# Side-chain swaps in a minibinder against a CYTH domain-containing protein

The surface that the binder covers on this CYTH domain-containing protein from Sphingomonadaceae consists largely of β-strands. It offers backbone for pairing, hydrophobic patches, two neighbouring glutamates and a cluster of arginines and lysines. Every structure and binding outcome described here is computed, not measured.

Target sequence: MLIEDLYLSGTRFRLRRMTDSGSGEIACKLAKKYEADDPLARAMVNAYLTPEEHAVFAALPGRPIVKRRYPVMAEGAEFGVDLFAGNLDGLVLAEIEAPNAAALAAIPIPSWTVREVSYDPLYQGGSLAALDRTGALALIAGL

Starting binder sequence: GSYSVEIERDPQGNITIVRYFDPDGEELSKIQFKLLRARRFALDEALARRLIAFARELGPLVPFNFDNTDGD

Predicted structure:
């Protein structure tokens, strides 16, 4: 899946266009994530957009991220493995969602990963989108 | 026909999806309300590409779902 994000400047909104590589099907969303005391549980609202609505928001100032997300099944769980492109080329993150806090906590740290970054604010999408190439390389080198 | 609304709820009764439809039954809008519970892990690029290559050999094992792509 191709993921094209724009983190809208001065806001907490993320514009996302998703393209299924096999079918060519496209979905567009405008999302807002809310601050929370628990970084593993963030309230969010997604508004699904028409292509015309997406084009309006895409013209606003923002910080882009481009990546490809691949589903990877490991130990009975589905991870989304993101290969970042462009400014963040060389960064790879795996992400997994769970329906509740207990289910999320029960997921073992995968042996095929370098480390968990769930609690590191530098790895949040808005923070990643703000990096220049030098900052991105330094982040990757620190892994 | 008429304009209509469909509402989905979680087991606790909280609204999770609201869909609006025109009189012909076409979906005009979809709004999702979600508590995103996710964990994130950094990977080595070479290893990640090998994992992806093996996963592709098996084909799609899970249906594609845009609603589960809300993590960063």
């Amino acid at each position: 899946m191709l993921i094209e994000d724009l983190y809208l400047s001065g806001t907490r909104f993320r514009l996302r266009r998703m393209t299924d590589s096999g079918s060519g099907e496209i979905a567009c969303k405008l999302a807002k994530k809310y601050e929370a005391d628990d970084p593993l549980a963030r309230a969010m609202v997604n508004a699904y957009l028409t292509p015309e609505e997406h084009a309006v928001f895409a013209a606003l100032p923002g910080r882009p991220i481009v990546k490809r997300r691949y589903p990877v099944m490991a130990e009975g769980a589905e991870f989304g493995v993101d290969l970042f492109a462009g400014n963040l080329d060389g960064l790879v993150l795996a992400e997994i969602e769970a329906p509740n806090a207990a289910a999320l906590a029960a997921i073992p740290i995968p042996s095929w990963t370098v480390r968990e970054v769930s609690y590191d604010p530098l790895y949040q999408g808005g923070s990643l989108a703000a990096l220049d190439r030098t900052g991105a390389l330094a982040l990757i080198a620190g892994l | 026909g008429s304009y209509s609304v469909e509402i989905e709820r979680d087991p606790q009764g909280n609204i999770t999806i609201v869909r609006y439809f025109d009189p012909d039954g076409e979906e005009l809008s979809k709004i999702q309300f979600k508590l995103l519970r996710a964990r994130r892990f950094a990977l080595d690029e070479a290893l990640a590409r090998r994992l992806i290559a093996f996963a592709r050999e098996l084909g799609p094992l899970v249906p594609f779902n845009f609603d589960n792509t809300d993590g960063d």

The 72-residue binder meets this surface with its third strand (residues 30 to 42), the following helix and a long C-terminal loop. Each variant is made from, and compared with, the best design so far, called the reference. The first reference is the starting design.

## Lys34 to Arg

Binder Lys34, in the strand, pairs its backbone with target Met44, rests against that side chain and forms a salt bridge with target Glu97. The model predicts that arginine leaves the interface about as strong, so the reference stands. Arg34 gives up the side-chain contact with Met44 but keeps the pairing and salt bridge, which probably suffice.

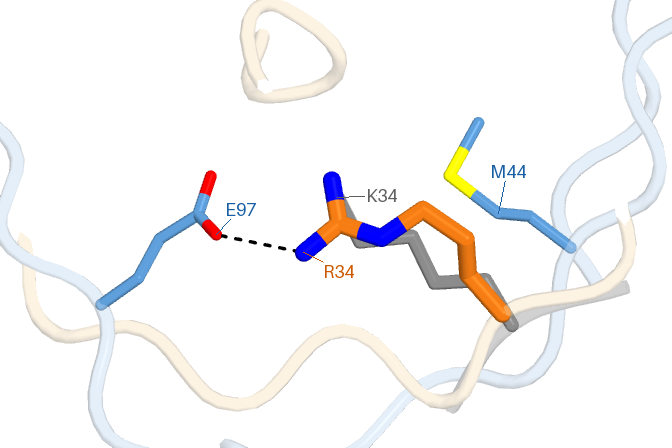
Lys34 to Arg, with the old side chain gray, the new one orange, and target Met44 and Glu97 blue. The close-ups each come from a single predicted structure, whose polar contacts are dashed; some don't hold up in repeat predictions, and the text doesn't count them.

## Val62 to Lys

Val62, in the binder's loop, only grazes target Glu78. With lysine, the binder is expected to bind about as avidly as the reference, and the swap is set aside. Lys62 forms a salt bridge with Glu78, perhaps worth little once both charges shed water.

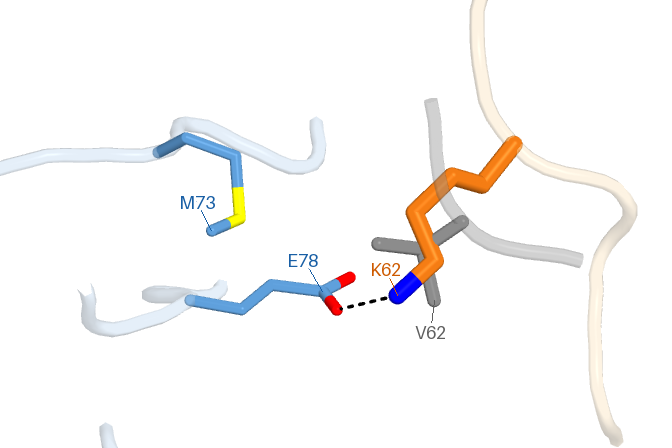
Val62 to Lys beside target Met73 and Glu78.

## Arg37 to His, Val62 to Lys and Thr69 to Asp

Binder Arg37 lies against target Ala41, Asn100 and Ala101, and Val62 skims target Glu78. In the loop, Thr69 touches target Met1 and Met18 and hydrogen-bonds to Arg16 and Lys29. As modelled, the swaps make the binder neither more nor less sticky, and none is kept. His37 loses Ala41, Lys62 hardly reaches Glu78, and Asp69 exchanges the threonine's partners for a salt bridge with target Arg69, apparently an even trade.

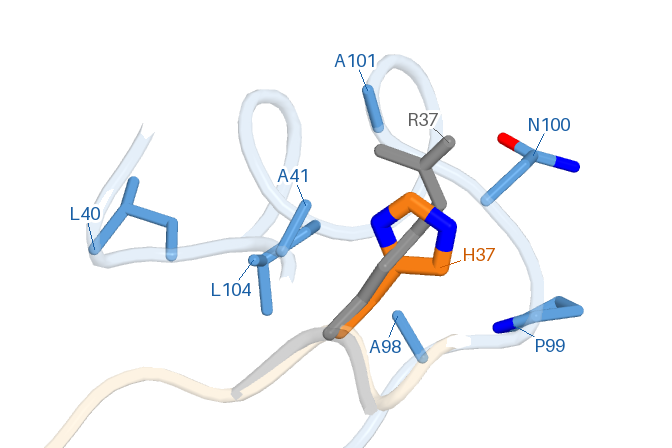
Arg37 to His near target Ala41, Ala98, Asn100 and Ala101.

## Leu36 to Arg, Arg37 to His and Gly71 to Ser

Binder Leu36 contacts target Met44 and Glu97, Arg37 pairs with target Ala98, and the Gly71 backbone bonds to target Arg14 and Arg16. Following these swaps, predicted binding is about as tight as before, and the reference stays. Arg36 forms salt bridges with target Glu95 and Glu97, His37 keeps the pairing, and Ser71 bonds to target Arg69. Lost backbone hydrogen bonds in the binder's loop may cancel the gains.

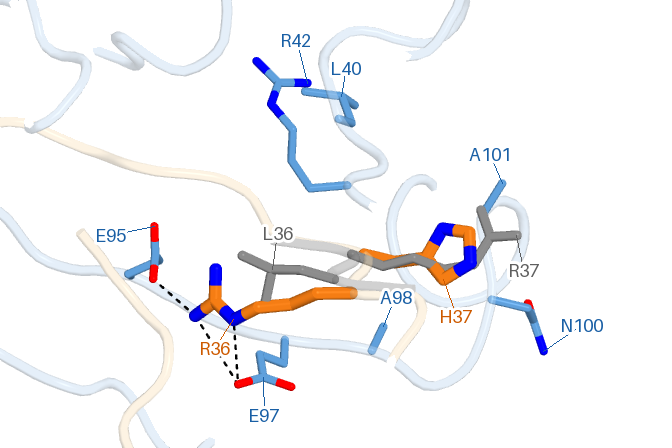
Leu36 to Arg and Arg37 to His with target Glu95, Glu97, Ala98 and Asn100.

## Thr69 to Asp

Binder Thr69, which contacts target Met1, Arg16, Met18 and Lys29, now changes alone. If aspartate is introduced, computed binding stays flat, so threonine remains. Asp69 keeps Met1 and the backbone bond to Arg16 but forms no salt bridge, suggesting that its charge goes unused.

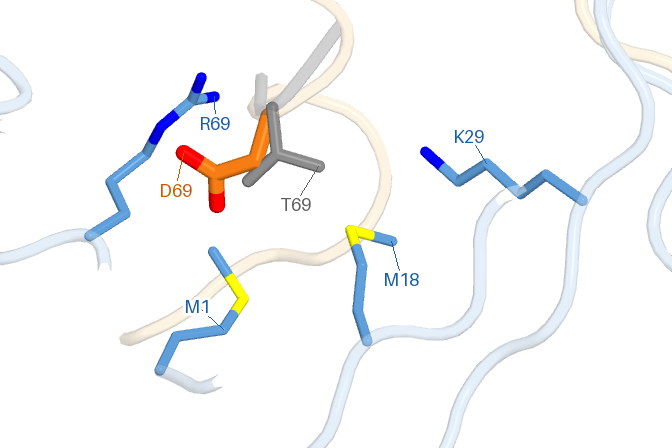
Thr69 to Asp among target Met1, Met18, Lys29 and Arg69.

## Gln32 to Glu, Arg37 to His and Phe64 to Asn

Binder Gln32 hydrogen-bonds to target Asn46, Arg37 pairs with target Ala98, and Phe64 leans on target Met1 and Asp20. The model finds interface strength essentially unchanged, and the reference is retained. Glu32 adds a hydrogen bond to target Tyr48, His37 to the target Ala101 backbone, and Asn64 to Asp20. These may merely offset the lost aromatic contacts and binder Asp67's lost bond to Tyr48.

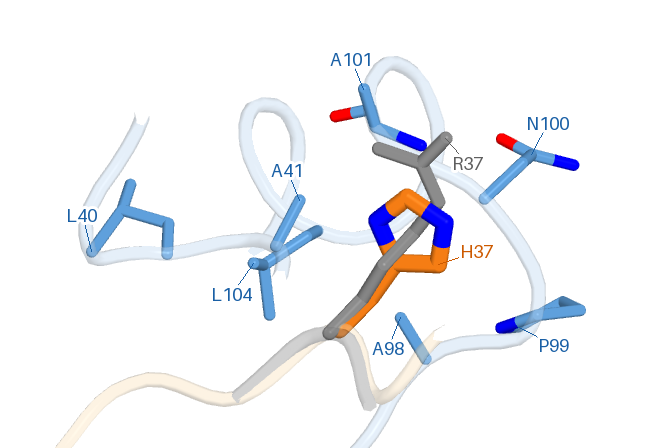
Arg37 to His beside target Ala98, Asn100 and Ala101.

## Lys34 to Arg, Arg37 to His and Gly71 to Ser

Binder Lys34 engages target Met44 and Glu97, Arg37 pairs with target Ala98, and Gly71 bonds to target Arg14 and Arg16. This variant is predicted to match the reference in avidity and is not adopted. Ser71 releases Arg14 and bonds to target Arg69 and Glu95. Both strand positions keep their backbone pairing, which may explain the tolerance.

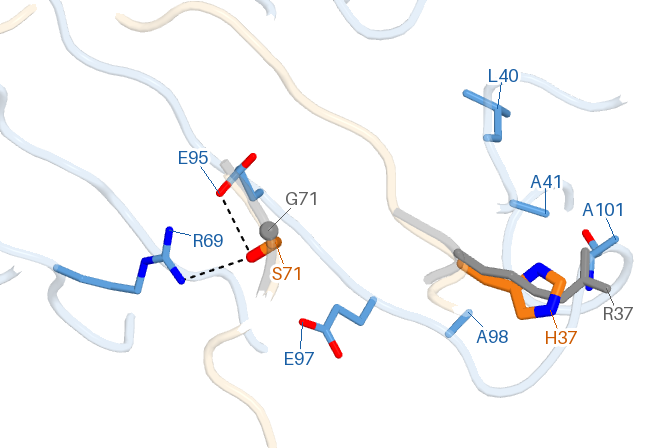
Arg37 to His and Gly71 to Ser with target Arg69, Glu95, Ala98 and Ala101.

## Phe66 to Ile

In the binder's loop, Phe66 sits against target Met18, Glu25 and Ala27, its backbone bonded to Lys29. Isoleucine leaves the modelled binder about equally sticky, so phenylalanine stays. Ile66 loses the hydrogen bond but covers the same patch, implying that the ring is dispensable.

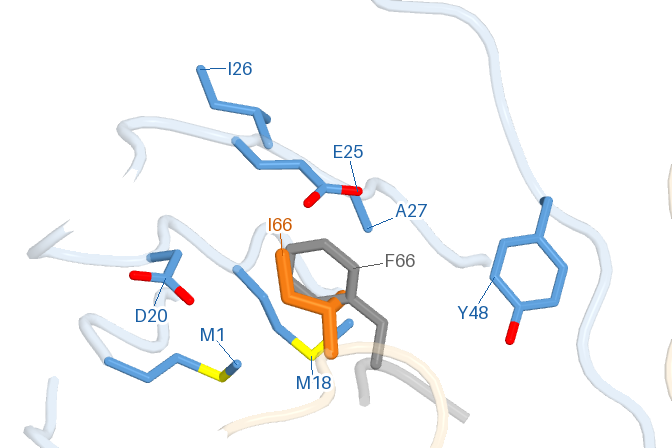
Phe66 to Ile against target Met18, Glu25 and Ala27.

## Pro60 to Leu, Val62 to Lys and Phe66 to Glu

Binder Pro60 has no lasting target contact, Val62 brushes target Glu78, and Phe66 covers target Met18, Glu25 and Ala27. Following these swaps, the binder is predicted to bind more tightly, and it becomes the reference.

Leu60 and Lys62 now pair their backbones with target Met73 and Pro71, respectively, while binder Leu61 and Ala55 meet target Val72. Glu66 touches target Ala27 and Tyr48, although it lies near the like charge of Glu25. Proline lacks an amide hydrogen, so its removal plausibly helps the loop align with the target strand. Lys62 alone is neutral earlier, but no swap can be individually credited here.

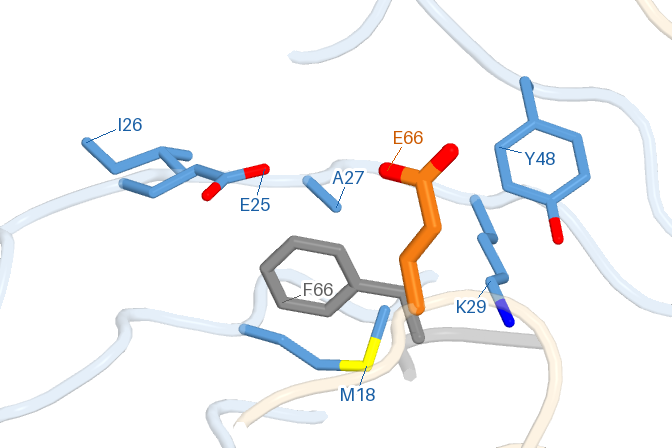
Phe66 to Glu among target Glu25, Ala27, Lys29 and Tyr48.

## Thr69 to Asp alongside Leu60, Lys62 and Glu66

Binder Thr69 still contacts target Met1, Arg16, Met18 and Lys29. If aspartate is applied in this background, predicted binding goes up, and the swap is carried forward into the reference.

Asp69 forms salt bridges with target Arg14, Arg16 and Lys29, touches Met44 and hydrogen-bonds to Asn46. The same swap is neutral in the starting background, alone or with His37 and Lys62. The altered loop therefore seems to position the carboxylate within the basic cluster, where its charge becomes useful.

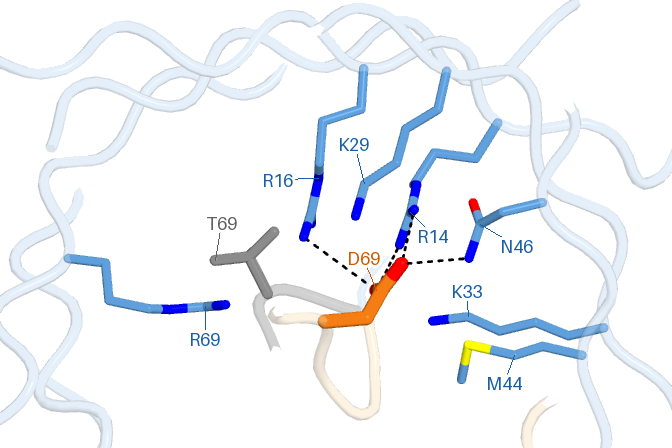
Thr69 to Asp with target Arg14, Arg16, Lys29, Met44 and Asn46.

## Leu35 to Asp

Leu35, in the binder's strand, touches target Ala43. According to the model, aspartate leaves binding intact, and the reference is unchanged. Asp35 makes only glancing contact with target Arg42 and Ala43, so the leucine probably contributes little.

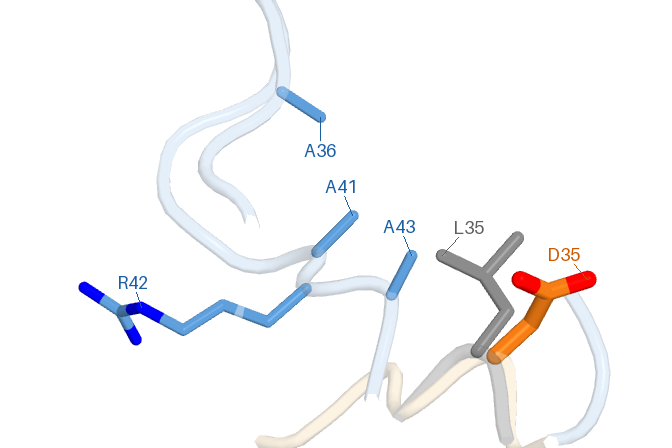
Leu35 to Asp near target Arg42 and Ala43.

## Lys34 to Leu, Leu36 to Gln and Asp67 to Val

Binder Lys34 and Leu36 both contact target Met44 and Glu97, while Asp67 hydrogen-bonds to target Tyr48. The variant is expected to bind less avidly than the reference and is dropped. Gln36 bonds to target Lys33, Glu95 and Glu97 but leaves Met44, Leu34 cannot form the Glu97 salt bridge, and Val67 finds no stable partner. Any of these losses could be responsible.

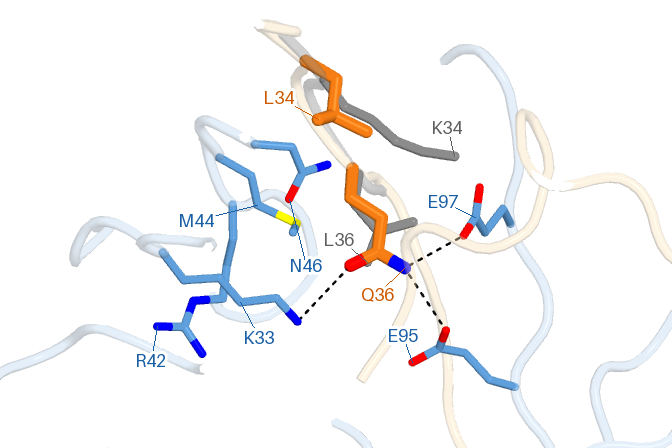
Lys34 to Leu and Leu36 to Gln with target Lys33, Met44, Glu95 and Glu97.

## Lys30 to Val

Binder Lys30 pairs with target Tyr48 and lies against its side chain. Valine renders the binder less sticky in the prediction, so lysine is kept. Val30 preserves both interactions, and the local contacts do not explain the decline. Farther away, binder Ala55 and Phe64 lose touch with target Val72 and Glu25, respectively.

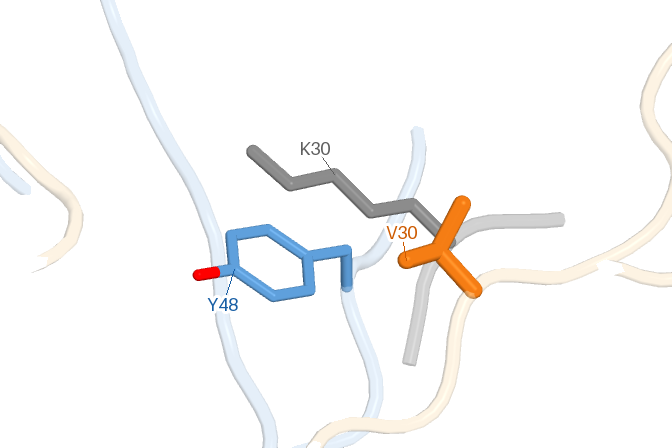
Lys30 to Val beside target Tyr48.

## Arg40 to Ser, Ala48 to Leu and Leu61 to Trp

Binder Arg40 forms a salt bridge with target Glu95 and bonds to the Tyr123 backbone. Ala48, in the helix, touches target Val92, and Leu61 touches target Val72. Following these swaps, the binder is predicted to bind far less tightly, and the reference stands.

Ser40 retains only its backbone bonds, Leu48 shifts to target Val81 and Trp112, and Trp61 leaves Val72. Binder Ala38 also loses its pairing with target Leu40. Removing a polar anchor while adding bulk may unseat the binder, although the effects cannot be separated.

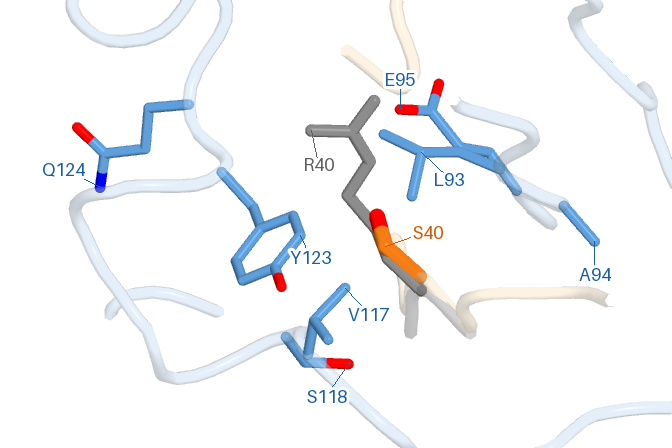
Arg40 to Ser with target Glu95, Val117, Ser118 and Tyr123.

## Asp72 to Leu

The binder's terminal Asp72 forms a salt bridge with target Lys67 but lies close to target Asp82. If leucine replaces it, computed binding stays level, and the swap is not retained. Leu72 settles against target Phe84, Gln124 and Gly125, where new packing and relieved repulsion may repay the lost salt bridge.

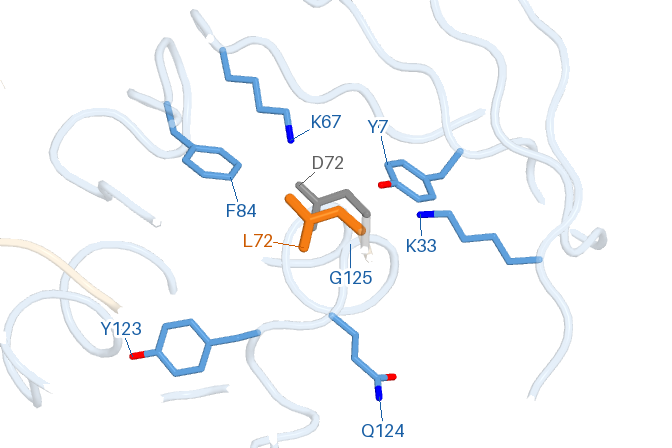
Asp72 to Leu among target Lys67, Phe84, Gln124 and Gly125.

## Lys34 to Arg, Leu36 to Arg and Ala38 to Ser

Binder Lys34 and Leu36 contact target Met44 and Glu97, and Ala38 fits against target Glu95 and Glu97. The model predicts that the swaps weaken the interface, so they are discarded. All three new side chains engage one or both glutamates, yet binder Asp69 loses its salt bridge with target Arg14, and binder Asn68 its bonds to target Lys29 and Arg69. Each arginine is tolerated in earlier variants, so the cost may arise from their combination, the serine or the changed loop.

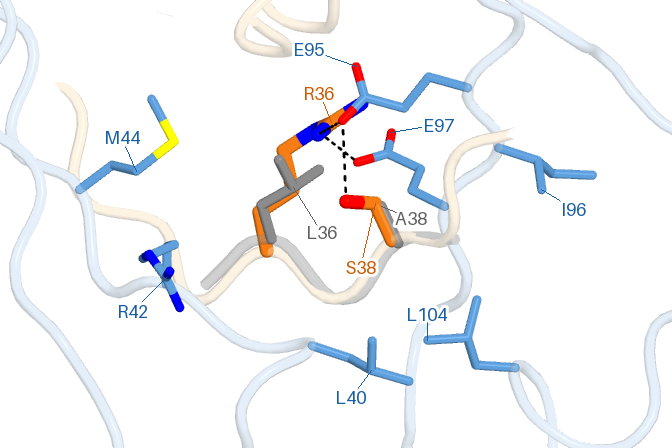
Leu36 to Arg and Ala38 to Ser with target Met44, Glu95 and Glu97.

## Arg37 to Trp, Arg39 to Lys and Leu60 to Ile

Binder Arg37 touches target Asn100, Arg39 forms a salt bridge with target Glu116, and Leu60 pairs with target Met73. The variant is expected to bind less avidly than the reference, which is retained. Trp37 spreads over target Leu40, Ala101, Leu104 and their neighbours, but Lys39 misses Glu116, and the loop loses its backbone pairing with target Pro71 and Met73. Those losses plausibly outweigh the added packing.

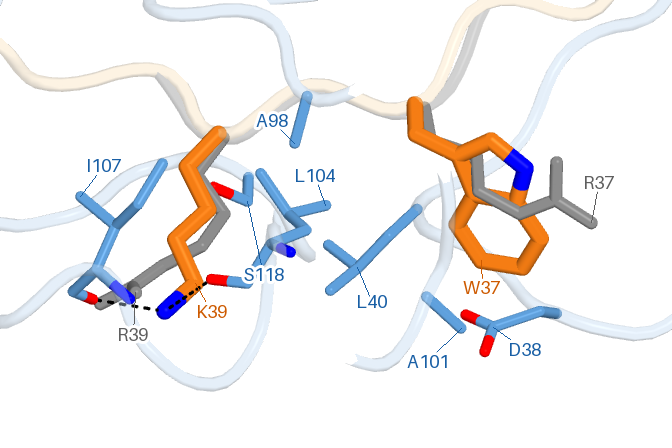
Arg37 to Trp and Arg39 to Lys with target Leu40, Ala101, Leu104 and Ile107.

## Phe41 to Leu

Binder Phe41 nestles among target Ile109, Pro110, Thr113 and Glu116. Leucine makes the modelled binder no more or less sticky, and phenylalanine remains. Leu41 keeps these partners and adds target Ile96, suggesting that an aliphatic side chain can fill this site too.

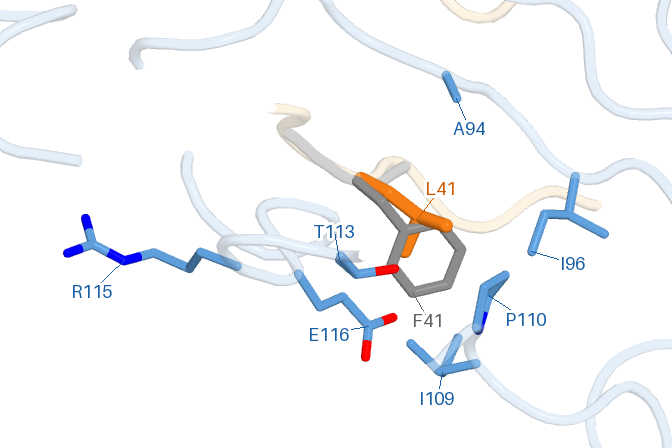
Phe41 to Leu among target Ile96, Ile109, Pro110 and Thr113.

## The resulting design and the target's preferences

The best design overall carries Pro60 to Leu, Val62 to Lys, Phe66 to Glu and Thr69 to Asp. Its predicted binding is far better than that of the starting design, and its interface is modelled with confidence.

Final binder sequence: GSYSVEIERDPQGNITIVRYFDPDGEELSKIQFKLLRARRFALDEALARRLIAFARELGLLKPFNEDNDDGD

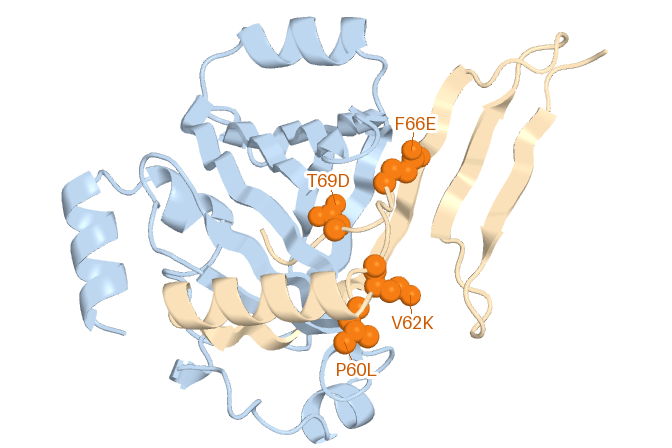
The whole final complex, with the target pale blue, the binder pale orange and side chains that differ from the start as orange spheres.

The predictions favor a binder whose strand, from residue 30 to 42, pairs backbone to backbone with the target, with Lys34, Arg39 and Arg40 meeting target Glu97, Glu116 and Glu95, respectively. They accept phenylalanine or leucine at 41. Nonpolar Leu43, Leu47, Leu51 and Ile52, never varied, cover the target patch around Leu83, Val92 and Trp112. In the loop, the predictions favor Leu60, Lys62 and Glu66 together, laying residues 60 to 62 along target Pro71 to Met73, and in that setting an aspartate at 69 facing target Arg14, Arg16 and Lys29.

Binder positions 35 and 72 appear permissive. The predictions argue against valine at 30, and against combinations that remove the strand's salt bridges or loosen the loop, even when they add contacts elsewhere.